# Designing a nanobody against nucleoside 2-deoxyribosyltransferase

Target, nucleoside 2-deoxyribosyltransferase: MMKFYIAGPVSGQPNHNAEAFKSVADQITDSGNAALYTSLLPKGMSEPEYMKFAHAMLEVCDVVVLLPRWSMSEGATAEFHWAVKLGKKIVRQEHLPLIFRHWHKRDILLQEATQEVLGMVSGSRLNRQTSSVSHTNV

Starting nanobody, numbered sequentially along the chain: DVQLVESGGGLVQPGGSLRLSCAASESMFTPGGQAWYRQGPGEQRELVAVIYSRGSIDYADSVKGRFTISRDNAKNMVYLLMSNLRPEDTAVYYCNRFFFGPWGQGTQVTVSS

Computed backbone of the complex, before any changes:
């Protein structure tokens, strides 16, 4: 059993993003794996408290799953860069059906999917967006 | 933009052979592996064969020993040599990245006695 952390936009889209997270979570649990994401947490906590739980989930997960438009979310983008720093496997949700269908090859497939994600980021607007954020942090 | 052109399909008798070709833009070949998929009438698209980015190859059990995938990275070409064809191989065949992007029109393979 592996642990998959789902990263994607949360703020400004509660019901529609809840369905997006749930859809991916169901694919993960139907495959016999664990789905971790912040909307599992009780309502009513502060943003710093949610961030502590998200950080813990990210640290213990085996794989990060990126939802559509994750690169437009400051939270998901921060989680992506942290996942890279931690050496996590990183996949897009579109990768999951084939990974679960061929689960006996998961090590190769997770590596292939991660390579695809990192290659796209190095040549994409996320790379340029990350550089802009770095300039503004000082 | 990704451009995919599958070709080489046709009507063939059981036991026959066909060679499918796929011409694709450079973006299909970076990053990741390349694969052939097929979709029969009313069925979901299924993986047939894959070459991973590091060169290892896998086949669906239903085609193992009969089909051979190959590629020419310099020409951005992927091939599927199909031998000993059976009626159940009848489908539209598509090439793509293993973790697929936009689909082409595909090429029809019909195996009919």
């Amino acid at each position: 059993m592996m642990k998959f952390y789902i990263a994607g936009p949360v703020s400004g889209q509660p019901n529609h993003n809840a369905e997006a997270f749930k859809s991916v979570a169901d694919q993960i649990t139907d495959s016999g794996n664990a789905a971790l994401y912040t909307s599992l947490l009780p309502k009513g906590m502060s943003e710093p408290e949610y961030m502590k739980f998200a950080h813990a989930m990210l640290e213990v997960c085996d794989v990060v799953v990126l939802l559509p438009r994750w690169s437009m979310s400051e939270g998901a983008t921060a989680e992506f860069h942290w996942a890279v720093k931690l050496g996590k496997k990183i996949v897009r949700q579109e990768h999951l059906p084939l990974i679960f269908r061929h689960w006996h090859k998961r090590d190769i497939l997770l590596q292939e999917a991660t390579q695809e994600v990192l290659g796209m980021v190095s040549g994409s607007r996320l790379n340029r967006q990350t550089s802009s954020v770095s300039h503004t942090n000082v | 933009d990704v451009q995919l052109v599958e070709s080489g399909g046709g009507l063939v008798q059981p036991g026959g052979s066909l060679r499918l070709s796929c011409a694709a833009s450079e973006s299909m070949f970076t990053p990741g592996g390349q694969a052939w998929y097929r979709q029969g009438p009313g069925e979901q698209r299924e993986l047939v064969a894959v070459i991973y980015s590091r060169g290892s190859i896998d086949y669906a059990d239903s085609v193992k020993g009969r089909f051979t995938i190959s590629r020419d990275n310099a020409k951005n070409m992927v091939y599927l040599l199909m031998s000993n064809l059976r009626p159940e191989d009848t489908a539209v065949y598509y090439c793509n990245r293993f973790f697929f992007g936009p689909w082409g029109q595909g090429t029809q393979v019909t195996v009919s006695s």

All structures and binding outcomes here are computational predictions, and none has been measured.

1. S53L+F100Y is predicted to bind worse than the starting nanobody, which serves as the parent. CDR2 trades a small polar side chain for a hydrophobic one, and a CDR3 ring gains a hydroxyl. Neither nanobody is placed reliably on the target, so contacts cannot explain the result.

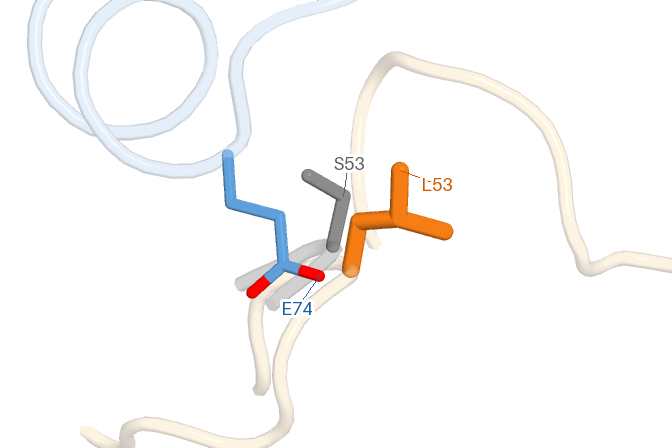
S53L near target Glu74, with the parent overlaid on the new pose, the old side chain gray, the new one orange and target residues blue. Dashes in these pictures mark polar contacts in a single prediction; the text counts only contacts that most of the models share.

2. D58T is expected to reduce affinity. Threonine removes a negative charge from CDR2, but the binding mode is too uncertain to identify a partner for that charge.

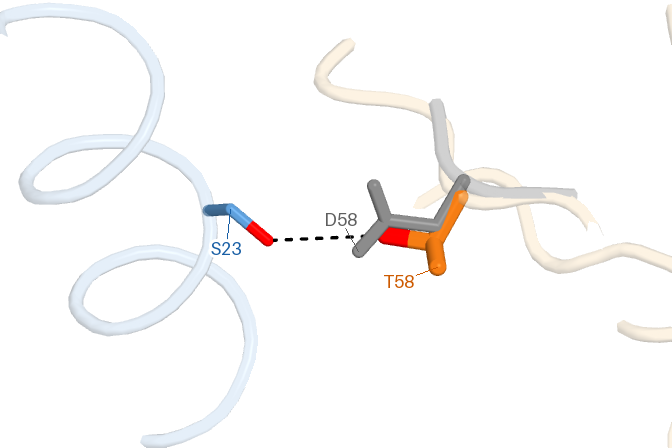
D58T near target Ser23, with the parent overlaid.

3. Y52L+F99I is inferior by the score. Aliphatic side chains replace aromatic rings in CDR2 and CDR3. The pose stays unresolved, and the two effects cannot be separated.

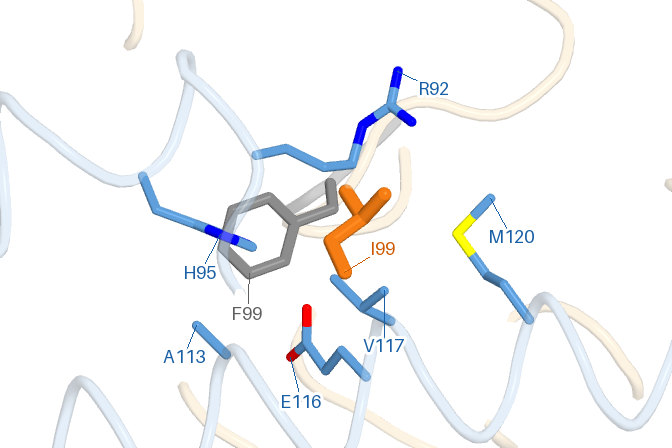
F99I among target Arg92, His95, Ala113 and Glu116, with the parent overlaid.

4. With S53H+F99V, predicted binding is worse. CDR2 gains an imidazole and CDR3 loses a phenyl ring, with no dependable pose to interpret either change.

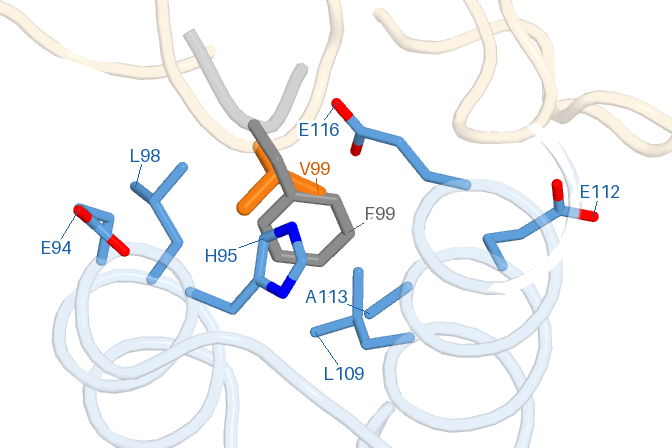
F99V beside target Glu94, His95, Leu98 and Leu109.

5. D58W is expected to reduce affinity. Large tryptophan and small threonine both fall below aspartate, which may reflect the lost carboxylate, although no trustworthy contacts confirm this.

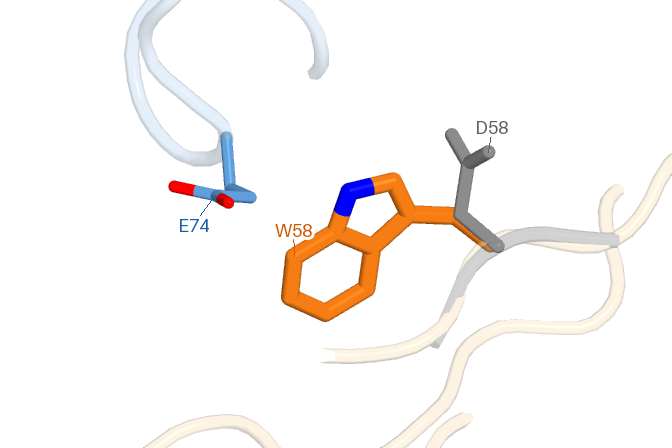
D58W near target Glu74, with the parent overlaid.

6. F99V alone is inferior by the score. Shrinking this CDR3 side chain is thus unfavorable even without S53H, though its place on the target remains unclear.

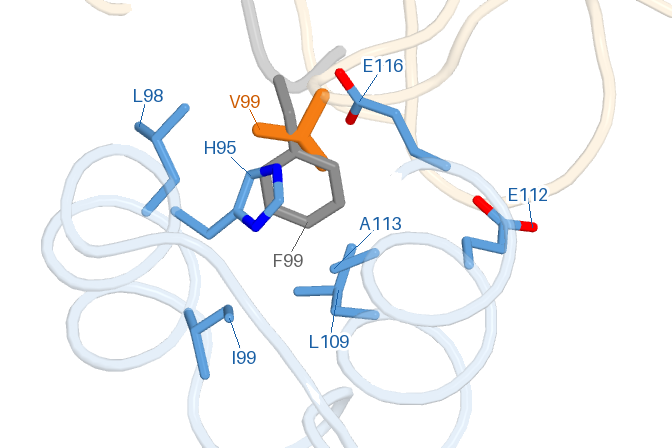
F99V among target His95, Leu98, Ile99, Leu109 and Ala113.

7. S53V is predicted to bind worse. A branched hydrocarbon replaces a CDR2 side chain that can form hydrogen bonds, but the uncertain pose offers no explanation.

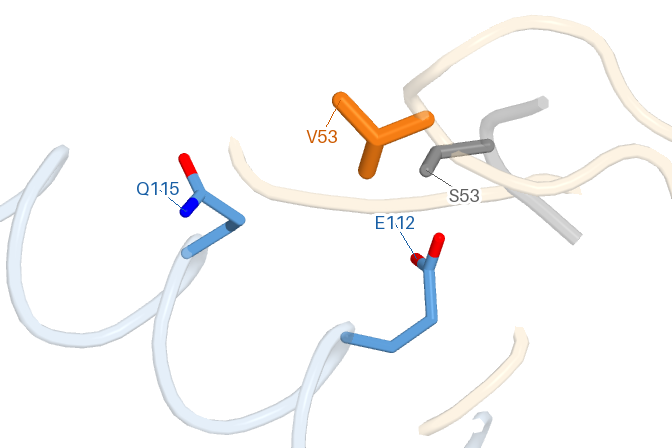
S53V beside target Glu112 and Gln115.

8. Reduced affinity is expected for G33A+Y52T. Alanine restricts the CDR1 backbone, while threonine keeps a hydroxyl in CDR2 but gives up the ring. The complex is still poorly defined.

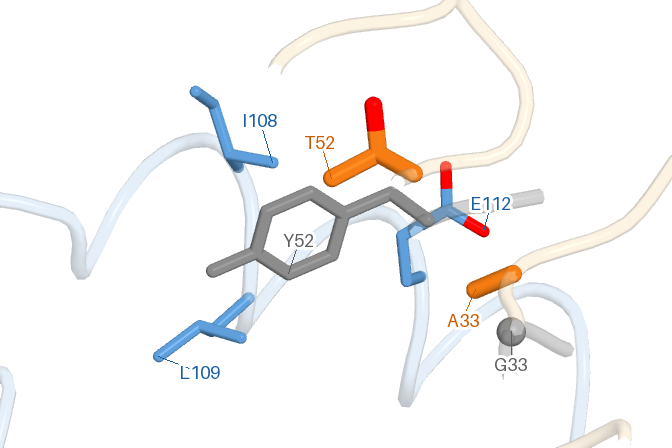
G33A+Y52T near target Ile108, Leu109 and Glu112.

9. By the score, F99Y+F100K is inferior. It adds a hydroxyl and a positive charge to a hydrophobic stretch of CDR3, without settling the nanobody's placement.

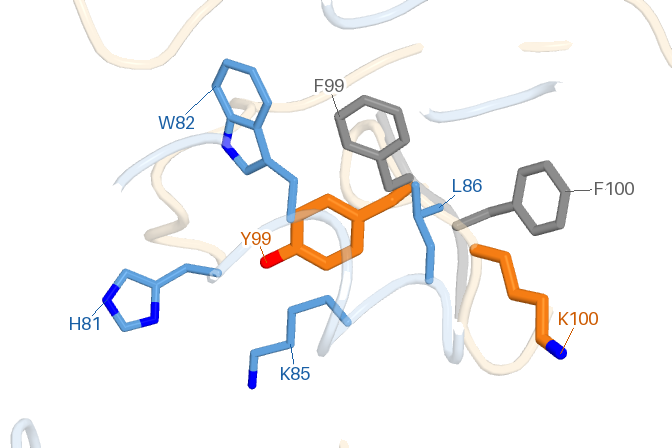
F99Y+F100K near target His81, Trp82, Lys85 and Leu86, with the parent overlaid.

10. S53G is expected to reduce affinity. Removing this CDR2 side chain is unfavorable, as is enlarging it to valine. Serine's polarity may matter, but no reliable structure supports that inference.

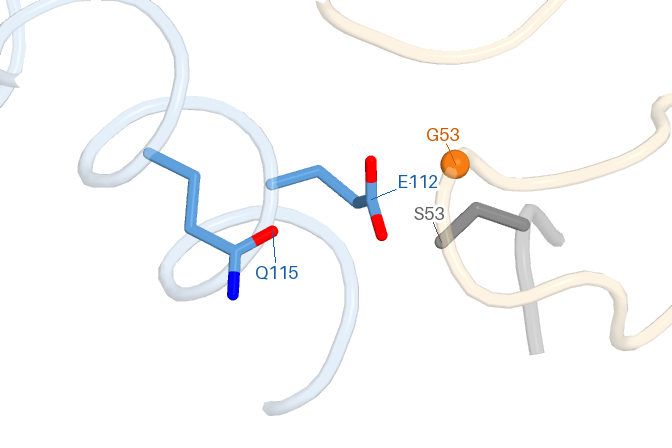
S53G beside target Glu112 and Gln115.

11. F99Y alone is predicted to bind worse. The pose remains doubtful, but together with F99V this suggests that the position prefers a side chain both large and nonpolar.

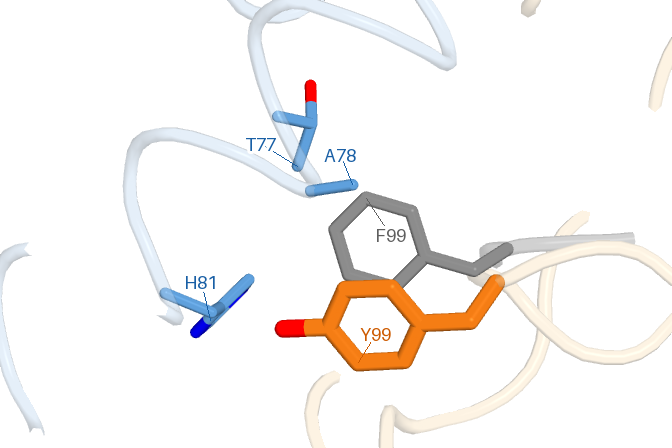
F99Y near target Thr77, Ala78 and His81, with the parent overlaid.

12. G32H is predicted to bind far better and becomes the parent. The nanobody now has a defined pose, in which CDR1 His32 only grazes target Glu116. So slight a contact hardly explains the gain. Replacing a flexible glycine may instead steady the loop.

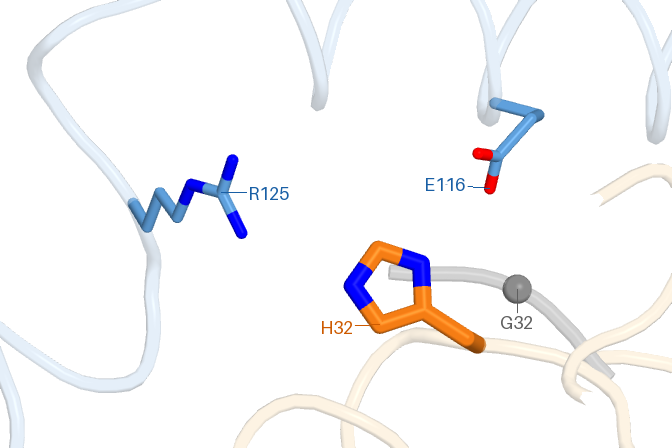
G32H near target Glu116 and Arg125, with the parent overlaid.

13. G33S+F98L is expected to enhance affinity greatly, and both substitutions are carried forward. In CDR1, Ser33 just brushes target Glu112, as glycine does in the parent. In CDR3, Phe98 rests against target Leu98, Leu109 and Glu112, whereas the smaller leucine keeps only Glu112. The pose shifts, and binder His32 now hydrogen-bonds to target Glu116 while binder Arg97 lies against it. The benefit may come from this reseating, and neither substitution can be credited alone.

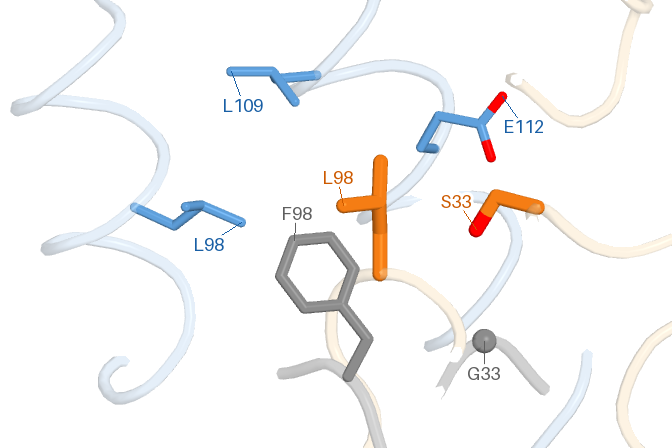
G33S+F98L with target Leu98, Leu109 and Glu112.

14. E26V+Y52F is inferior by the score and is not kept. CDR1 position 26 has no lasting target contact either way. In CDR2, Tyr52 lies against target Ile108 and Glu112, while Phe52, in a shifted pose, meets His102, Lys105 and Leu109. Binder Leu98 gains contact with target Leu98, but binder Arg97 loses its packing against target Glu116. The tyrosine hydroxyl may help orient the nanobody, although E26V could also act indirectly.

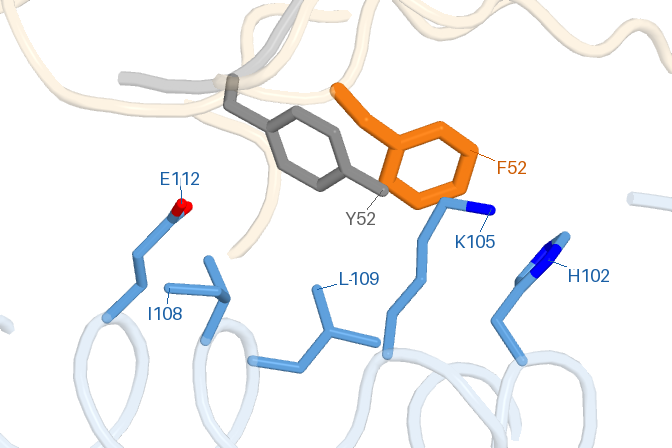
Y52F among target His102, Lys105, Ile108, Leu109 and Glu112.

15. R54D+G101D is predicted to bind better and becomes the parent. In CDR2, Arg54 only skims target Gln111 and Glu112, whereas Asp54 forms a salt bridge with target Lys105 and rests on Ile108. In CDR3, Gly101 has no steady partner, whereas Asp101 pairs with target Arg92. Each new carboxylate thus meets a positive charge, a plausible source of the joint gain. As the pose adjusts, binder Ser33 gains backbone and side-chain hydrogen bonds to target Glu112, and framework Leu47 reaches target His102. In exchange, Glu112 loses its packing with binder Tyr52 and its backbone hydrogen bond with binder Ser53, and binder Asp58 gives up its salt bridge to Lys105.

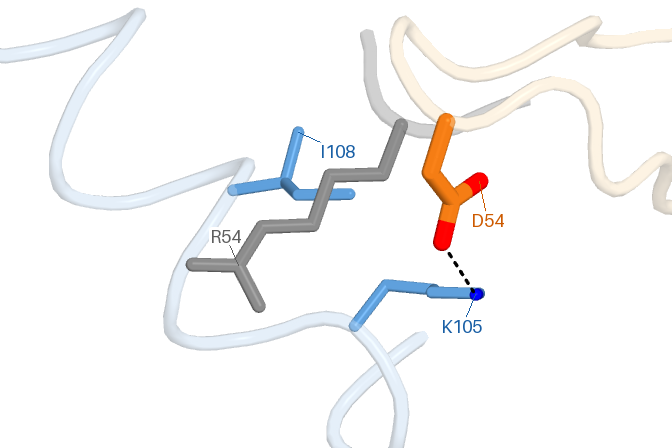
R54D with target Lys105 and Ile108, with the parent overlaid.

16. D58L+F100N is expected to reduce affinity sharply. In the parent, CDR2 Asp58 hydrogen-bonds to target His102 and His104 and lies against His102. Leucine retains the packing, but its side chain cannot form those bonds. In CDR3, Phe100 leans on target Glu116, while the smaller, polar asparagine finds no stable contact. Either loss could drive the decline, and new packing between binder His32 and target Glu112 does not make up for it.

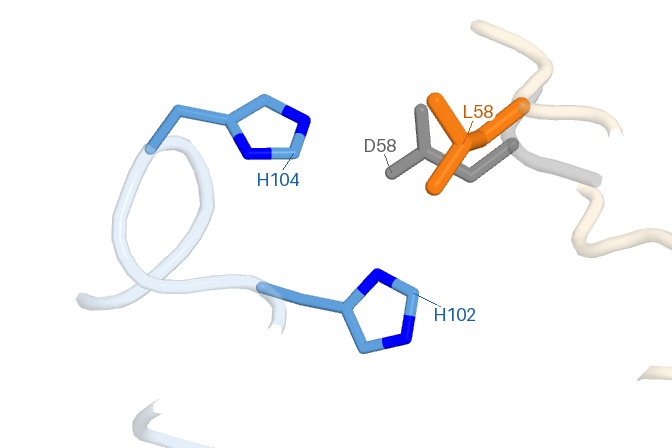
D58L beside target His102 and His104.

17. S53K leaves predicted affinity essentially unchanged, so the parent stays. CDR2 Ser53 hydrogen-bonds to target Glu112. The longer lysine instead bonds to target Gln111 and lies along Ile108, while binder Leu98 loses contact with target Leu98. These gains and losses appear to cancel.

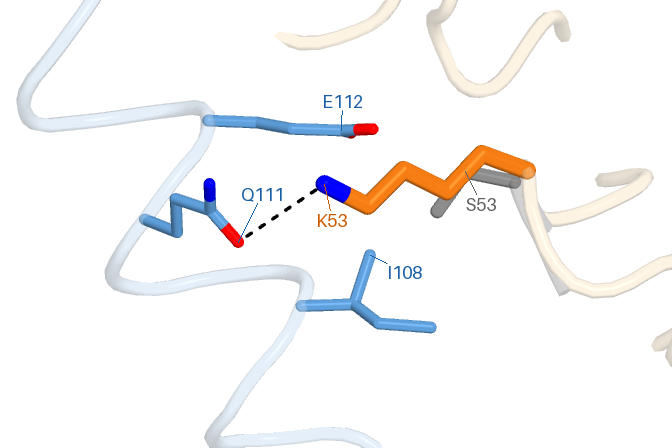
S53K with target Ile108, Gln111 and Glu112.

18. F99L+D101S is far inferior by the score. In CDR3, Phe99 sits among target His95, Leu98, Ile99, Leu109, Glu112, Ala113 and Glu116. Leucine occupies the same site but no longer reaches Ile99, Glu112 or Glu116. Neutral Ser101 loses the salt bridge to target Arg92, while binder Leu98 gains contact with target Leu109. Poorer filling and the missing charge pair are both plausible causes, and this design does not separate them.

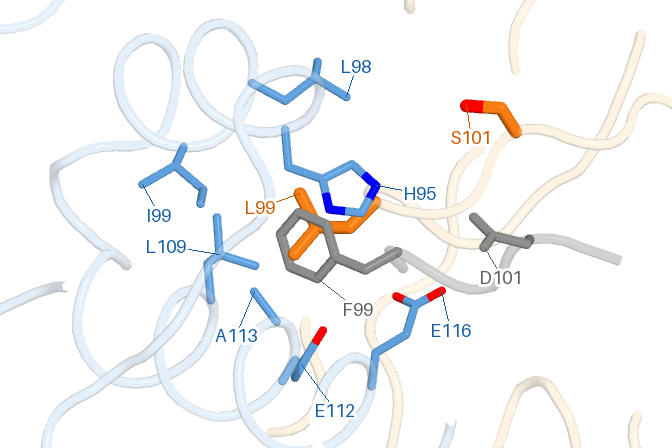
F99L+D101S with target His95, Leu98, Ile99, Leu109, Glu112, Ala113 and Glu116.

The best overall is design 15, which carries G32H+G33S+R54D+F98L+G101D. It has a confidently modelled interface and is predicted to bind far better than the start.

Final sequence: DVQLVESGGGLVQPGGSLRLSCAASESMFTPHSQAWYRQGPGEQRELVAVIYSDGSIDYADSVKGRFTISRDNAKNMVYLLMSNLRPEDTAVYYCNRLFFDPWGQGTQVTVSS

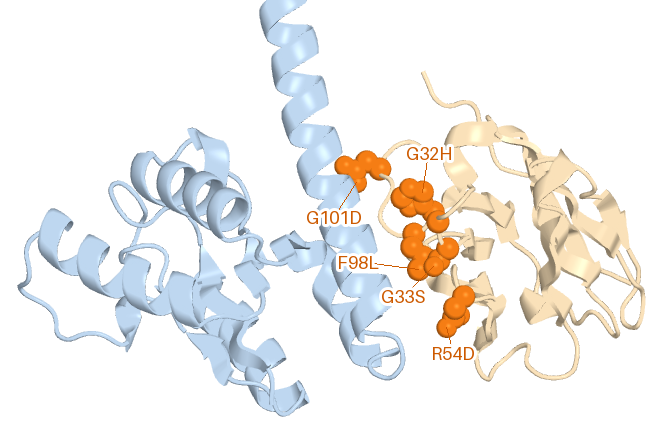
The final complex, with the target pale blue, the binder pale orange and side chains that differ from the start as orange spheres.

Against this target, the predictions favor a large nonpolar ring at binder position 99, set among the helical target residues His95, Leu98, Ile99, Leu109 and Ala113. Beside it, binder Leu98 meets target Leu98, and Phe100 lies against target Glu116. Complementary charges surround this core: binder Asp54 with target Lys105, Asp101 with target Arg92, and Arg97 with target Glu116.

Hydrogen-bonding side chains complete the modelled interface. Binder Ser33 and Ser53 engage target Glu112, though lysine is tolerated at 53, and binder Ser56 engages target Lys105. Binder Tyr52 and Asp58 bond to target His102, which framework Leu47 also touches, and Asp58 reaches target His104 as well. Histidine is favored over glycine at binder position 32, perhaps for the shape it gives the loop.

The predictions argue against shrinking Phe99 or adding a hydroxyl to it, neutralizing Asp58, or placing valine or glycine at 53, although the single substitutions behind this advice come from designs with uncertain poses. They also lean toward keeping Tyr52, Phe100 and Asp101, each replaced only alongside another substitution.